The starting design is a 126-residue nanobody (VHH) that sits against a helical surface of its target, a multi-sensor hybrid histidine kinase from Halomonas.

Target sequence, possibly a single domain: MTLLLESLQEFDIDTGLMYADGDQELYLEVLAMFHEQLVTEFANLPQQLSAPITDETARQVHTLKGSASSVGAKQIEAAANTIDQRIKEEASAIDATLLEKLNSAIIAAVQALNRAL

Starting design: EVQLVESGGGLVQPGGSLRLSCAASGRTSGIKYMAWYRQAPGKGRELVAGILGDILMMYADSVKGRFTISRDNAKNTLYLQMNSLRPEDTAVYYCAAREFGGRWDSVFAEERFKYWGQGTLVTVSS

This is the structural model for those sequences.
């Protein structure tokens, strides 16, 4: 259990375990649920953000930011937070570099969870 | 065992808000998955929202952006904040819970939930 978690360098395990009150089995189930969200609900989010931003896409970004924060996915959290702020301040377009950063962070997290879970 | 008691249902106008509560009692220490289901007249029961611990949440497409699930682990209480209510939200709302474990695919499948409340009626009517 703990050894599998320590191999997840894409995740701040200490933060994730803090939200799970130190319960490693709970945190593993949280990571499994997050993995499912990444490969379903959020799989196409970076591509959706390259088009005009809809209310649903804005909600998806906000949700991803919160979920990533709770599980310790710091790279995803950082990218999603920046994009969330841009959406709240502007209605037009998100910089392609930010979208690539989010996409790369999601891919890296999915690959890490595929190996560990 | 675990008992679940819902409260907070009632009659509300479209566009209104309600907050449902579900008090869990008994041997709750192993209860990590909780959910709200609803059943409209003549329909099957459907997932509204689910929560794992108080960490990750999922929502039915029909309620995303309007409903918020939350859990107070210290009080063993599950909440559903329902905003911008529509006549289509009229249903009996059920609190459901299950123990930790099992396969994580389909984690909020109705048949996996062992403990159910008696339900609380929400009527949204103009």
């Amino acid at each position: 259990m703990t050894l599998l978690l320590e191999s997840l360098q894409e995740f701040d395990i200490d933060t994730g375990l803090m939200y799970a009150d130190g319960d490693q089995e709970l945190y593993l189930e949280v990571l499994a649920m997050f993995h499912e969200q990444l490969v379903t609900e959020f799989a196409n989010l970076p591509q959706q953000l390259s088009a005009p931003i809809t209310d649903e896409t804005a909600r998806q970004v906000h949700t991803l930011k919160g979920s990533a924060s709770s599980v310790g996915a710091k790279q995803i959290e950082a990218a999603a937070n920046t994009i969330d702020q841009r959406i709240k301040e502007e209605a037009s377009a998100i910089d392609a570099t930010l979208l690539e950063k989010l996409n790369s962070a999601i891919i890296a997290a999915v690959q890490a969870l595929n190996r560990a879970l | 065992e675990v008992q679940l008691v819902e409260s907070g249902g009632g009659l509300v106008q479209p566009g209104g808000s309600l907050r449902l509560s579900c008090a869990a009692s008994g041997r709750t220490s192993g209860i990590k998955y909780m959910a709200w289901y609803r059943q409209a007249p003549g329909k099957g029961r459907e997932l509204v929202a689910g929560i794992l611990g108080d960490i990750l949440m999922m929502y039915a497409d029909s309620v995303k952006g309007r409903f918020t699930i939350s859990r107070d682990n210290a009080k063993n209480t599950l909440y559903l904040q329902m905003n911008s209510l529509r006549p289509e939200d009229t249903a009996v709302y059920y609190c459901a819970a299950r123990e930790f474990g099992g396969r994580w695919d389909s984690v909020f499948a109705e048949e996996r939930f062992k403990y159910w409340g008696q339900g609380t009626l929400v009527t949204v009517s103009s």

Residues are numbered sequentially along each chain, without an antibody numbering scheme. All structures and binding effects here come from computation, not measurement.

In the binder's CDR2, Leu52, Ile55 and Leu56 cover a largely nonpolar patch around target Val30, while the Met57 backbone hydrogen-bonds to target Gln37. Tyr33 in CDR1 and the Gly101 backbone in CDR3 hydrogen-bond to target Glu29. CDR3 also rests Phe100, Trp104 and Phe108 on the target, and framework Lys64 forms a salt bridge with target Glu41. Each variant is made from, and compared with, the best design so far, called the parent.

## Variant 1: I55R

Problem: Does I55R bring about stronger binding than the parent's?

Solution: No, predicted binding weakens. Binder Ile55 lies against target Ala20, Leu26 and Val30, whereas the arginine variant cannot be placed reliably. A long, charged side chain probably suits these nonpolar neighbours poorly.

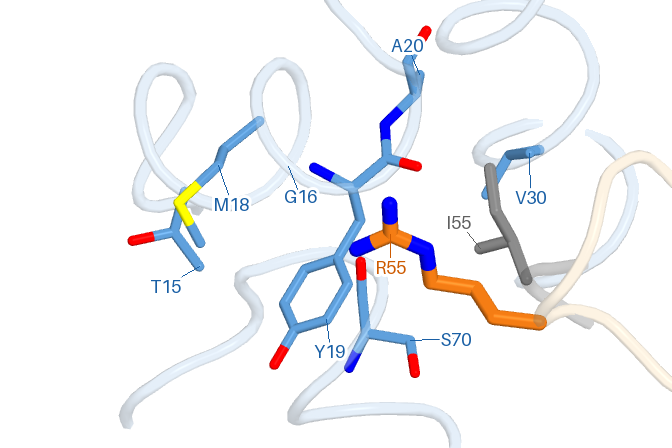
I55R laid onto the parent's pose, with the old side chain gray, the new one orange and target residues, including Tyr19, Ala20 and Val30, blue. Here and below, any dashes link polar atoms that lie close in one sampled model; the text follows the consensus of the predictions, so the two can differ.

## Variant 2: L52F

Problem: Does L52F leave the nanobody binding better or worse than the parent?

Solution: Worse, by prediction. Binder Leu52 nestles among target Leu26, Glu29, Val30 and Met33, and no dependable binding geometry emerges with phenylalanine. The ring keeps the position hydrophobic but may be too bulky.

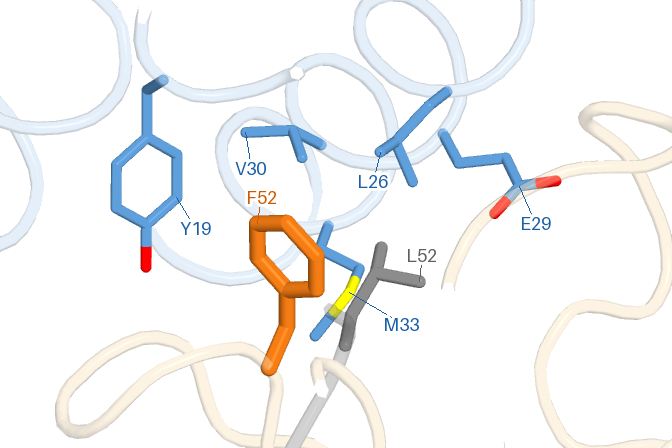
L52F beside target Leu26, Glu29, Val30 and Met33.

## Variant 3: Y33E

Problem: How does Y33E alter recognition of the target?

Solution: Predicted recognition worsens. Binder Tyr33 leans on target Glu29 and hydrogen-bonds to it. The variant's placement is uncertain, but repulsion between neighbouring glutamates is a plausible cause.

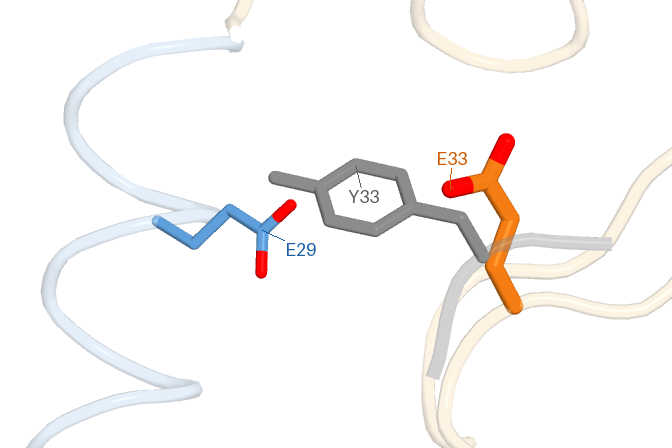
Y33E beside target Glu29.

## Variant 4: F100P

Problem: In terms of binding, is F100P an improvement or a regression?

Solution: A large predicted improvement. Binder Phe100 lies across target Glu25, Leu26 and Glu29, while proline only grazes Glu29. Elsewhere, binder Met58 gains contact with target Met33. Since local packing shrinks, the benefit may come from removing a bulky ring and letting the surrounding loops settle. This variant becomes the parent.

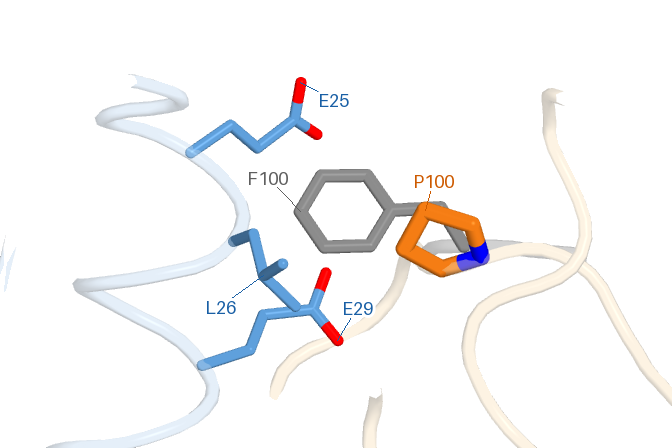
F100P beside target Glu25, Leu26 and Glu29.

## Variant 5: I55V

Problem: Does I55V give stronger binding than the parent's?

Solution: No, computed binding weakens sharply. In this parent, binder Ile55 touches target Tyr19, Ala20, Val30 and Ser70. The valine variant has no trustworthy placement. Valine is just one carbon smaller, which suggests that the patch needs isoleucine's full reach.

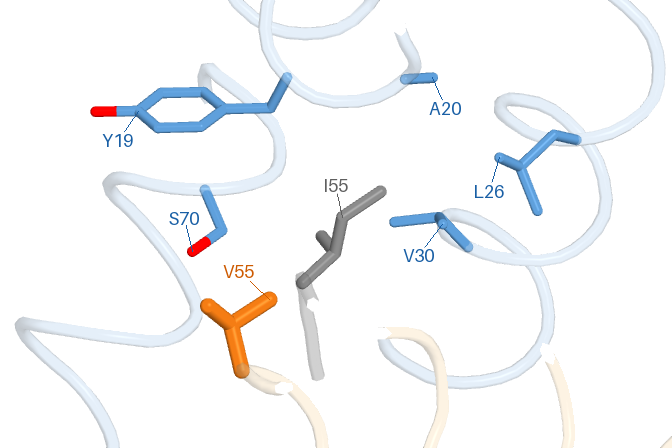
I55V among target Tyr19, Ala20, Leu26, Val30 and Ser70.

## Variant 6: I55Y

Problem: Is binding better or worse with I55Y?

Solution: Far worse, as modelled. Tyrosine replaces the isoleucine facing target Ala20 and Val30, and the resulting complex is uncertain. A large ring with a polar tip probably overfills the site.

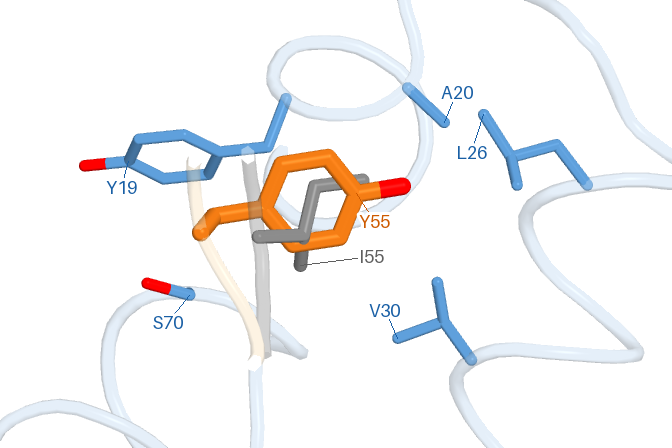
I55Y laid onto the parent's pose, near target Tyr19, Ala20, Leu26, Val30 and Ser70.

## Variant 7: M57T

Problem: What does M57T do to recognition of the target?

Solution: Predicted recognition worsens greatly. Binder residue 57 keeps its backbone hydrogen bond to target Gln37, so the contacts do not explain the loss. Threonine, branched close to the backbone, may support the shape of CDR2 less well.

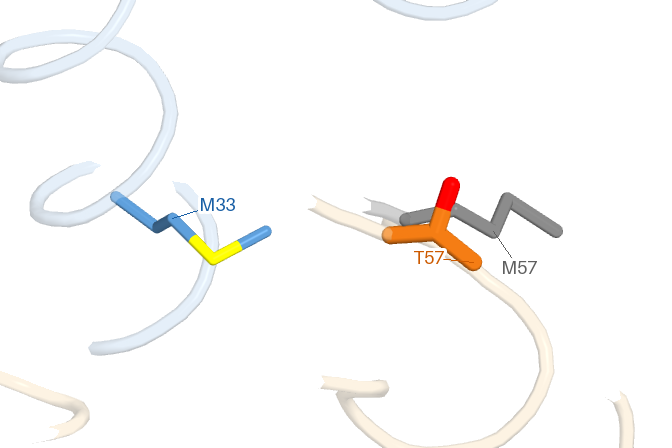
M57T near target Met33.

## Variant 8: F108Y

Problem: Is F108Y an improvement or a regression in binding?

Solution: A large predicted regression. Binder Phe108 rests on target Met33, and the tyrosine variant finds no convincing fit. The only addition is a hydroxyl, which may be costly to bury or may crowd its neighbours.

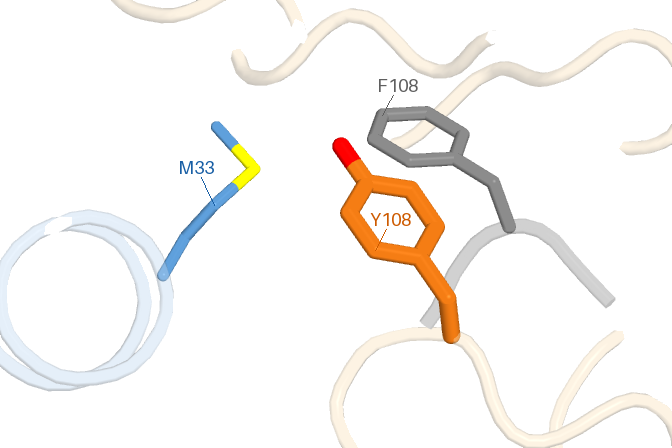
F108Y beside target Met33.

## Variant 9: P100V

Problem: Does P100V bring about stronger binding than the parent's?

Solution: Yes, stronger binding is predicted. Where binder Pro100 just brushes target Glu29, valine packs against both Glu25 and Glu29. It plausibly restores useful contact without phenylalanine's bulk. Val100 is carried forward.

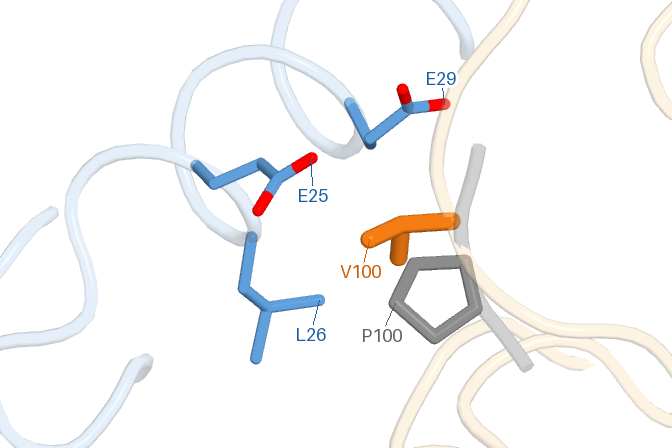
P100V beside target Glu25, Leu26 and Glu29.

## Variant 10: L52N

Problem: Does L52N leave binding better or worse than the parent's?

Solution: Much worse, by prediction. Binder Leu52 contacts target Leu26, Glu29, Val30 and Met33, while the asparagine variant cannot be positioned with confidence. Asparagine is similar in size but polar, so this site probably needs a hydrophobic side chain.

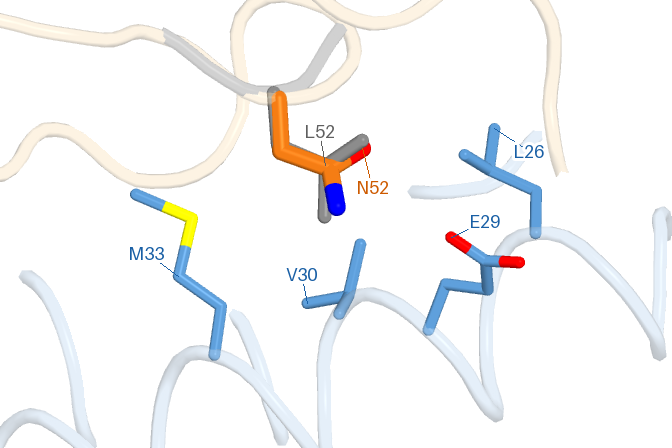
L52N among target Leu26, Glu29, Val30 and Met33.

## Variant 11: L52V

Problem: How does L52V change the way the binder recognises its target?

Solution: Modelled recognition worsens greatly. Valine keeps leucine's contacts with target Glu29, Val30 and Met33 but misses Leu26, and binder Leu56 loses touch with target Val71. The shorter, differently branched side chain seems to fill the site poorly.

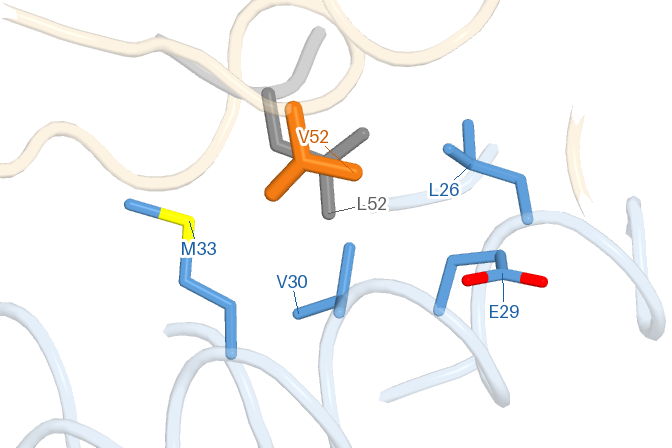
L52V among target Leu26, Glu29, Val30 and Met33.

## Variant 12: L56Y

Problem: For binding, is L56Y an improvement or a regression over the parent?

Solution: A large computed regression. Binder Leu56 is surrounded by target Val30, Met33, Phe34, Ser67 and Val71. No reliable complex emerges with tyrosine, which is probably too large or too polar for this mostly hydrophobic hollow.

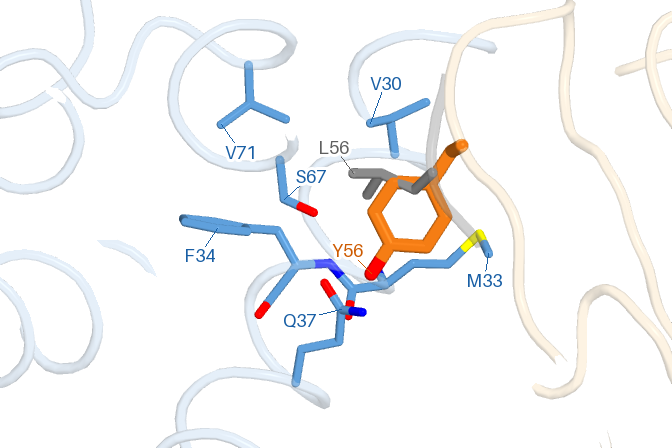
L56Y among target Val30, Met33, Phe34, Gln37, Ser67 and Val71.

## Variant 13: I55D

Problem: Does I55D strengthen binding relative to the parent?

Solution: No, predicted binding is far weaker. Binder Ile55 here meets target Ala20, Leu26 and Val30, and the aspartate variant's position is unresolved. Aspartate likely gives up hydrophobic packing while bringing a charge onto a nonpolar surface.

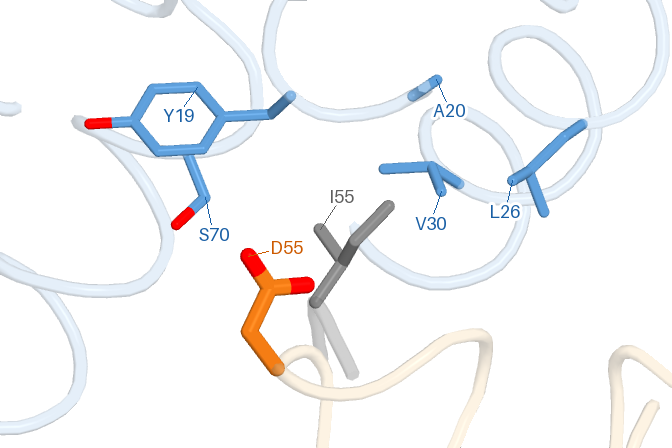
I55D laid onto the parent's pose, near target Tyr19, Ala20, Leu26, Val30 and Ser70.

## Variant 14: Y33I

Problem: Does the nanobody bind better or worse with Y33I?

Solution: Better, as computed. Isoleucine loses tyrosine's hydrogen bond to target Glu29 but still packs against it, and binder Arg98 gains a salt bridge to that glutamate. Binder Ile55 picks up target Ser70, and binder Val100 trades target Glu29 for Leu26. Binder Leu52 and Leu56 lose target Leu26 and Val71, respectively. The smaller, uncharged side chain may make room for the salt bridge, though the repacking could also contribute. Ile33 is carried forward.

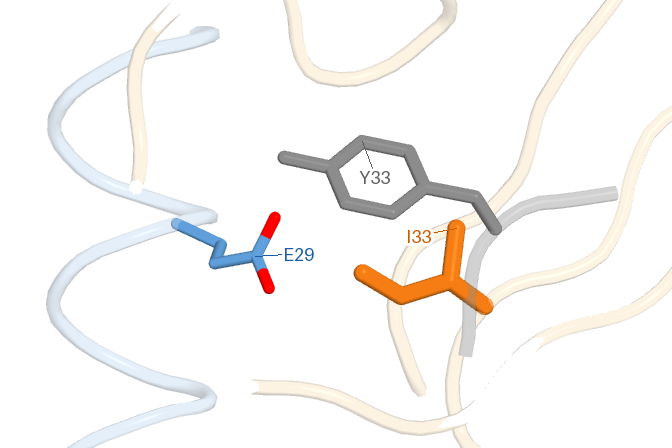
Y33I beside target Glu29.

## Variant 15: L52F

Problem: With binder Ile33 and Val100 in place, how does L52F alter recognition?

Solution: Predicted recognition worsens greatly. Phenylalanine keeps leucine's contacts with target Glu29, Val30 and Met33 and adds Leu26, so contacts alone do not account for the result. As in the starting design, the ring may simply fit the space less well.

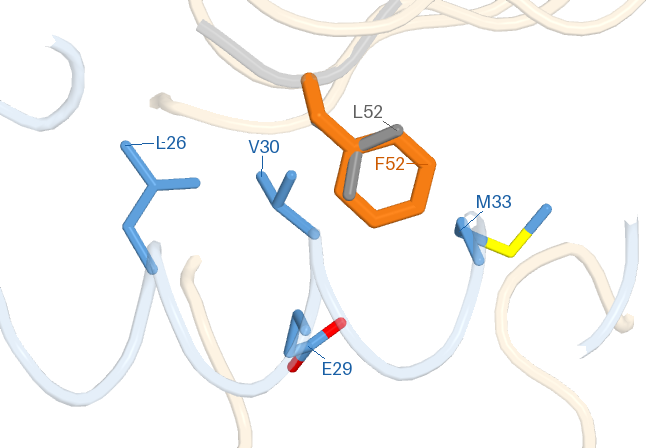
L52F among target Leu26, Glu29, Val30 and Met33.

## What the target wants

The best design is variant 14, which carries Y33I/F100V relative to the start. It is predicted to bind far better than the start, with a confidently modelled interface.

Final design: EVQLVESGGGLVQPGGSLRLSCAASGRTSGIKIMAWYRQAPGKGRELVAGILGDILMMYADSVKGRFTISRDNAKNTLYLQMNSLRPEDTAVYYCAAREVGGRWDSVFAEERFKYWGQGTLVTVSS

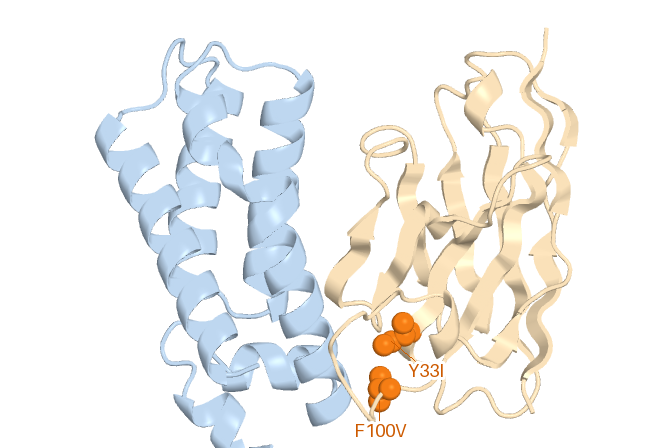
The whole final complex, with the target pale blue, the binder pale orange and the Y33I/F100V side chains as orange spheres.

The predictions favor a closely fitted hydrophobic core, with binder Leu52, Ile55 and Leu56 around target Val30, and binder Met58 and Phe108 on target Met33. Around target Glu29, they favor compact nonpolar side chains, Ile33 and Val100. That glutamate also takes salt bridges from binder Arg98 and Arg112 and a backbone hydrogen bond from Gly101, while binder Lys32 and Lys64 pair with target Asp23 and Glu41. No edit tests these five binder residues directly.

The predictions argue against charged, shorter or aromatic side chains at binder position 55, polar, shorter or aromatic ones at 52, and tyrosine at 56 or 108. They also favor keeping methionine over threonine at 57, and avoiding an acid at 33 or a bulky ring at 100.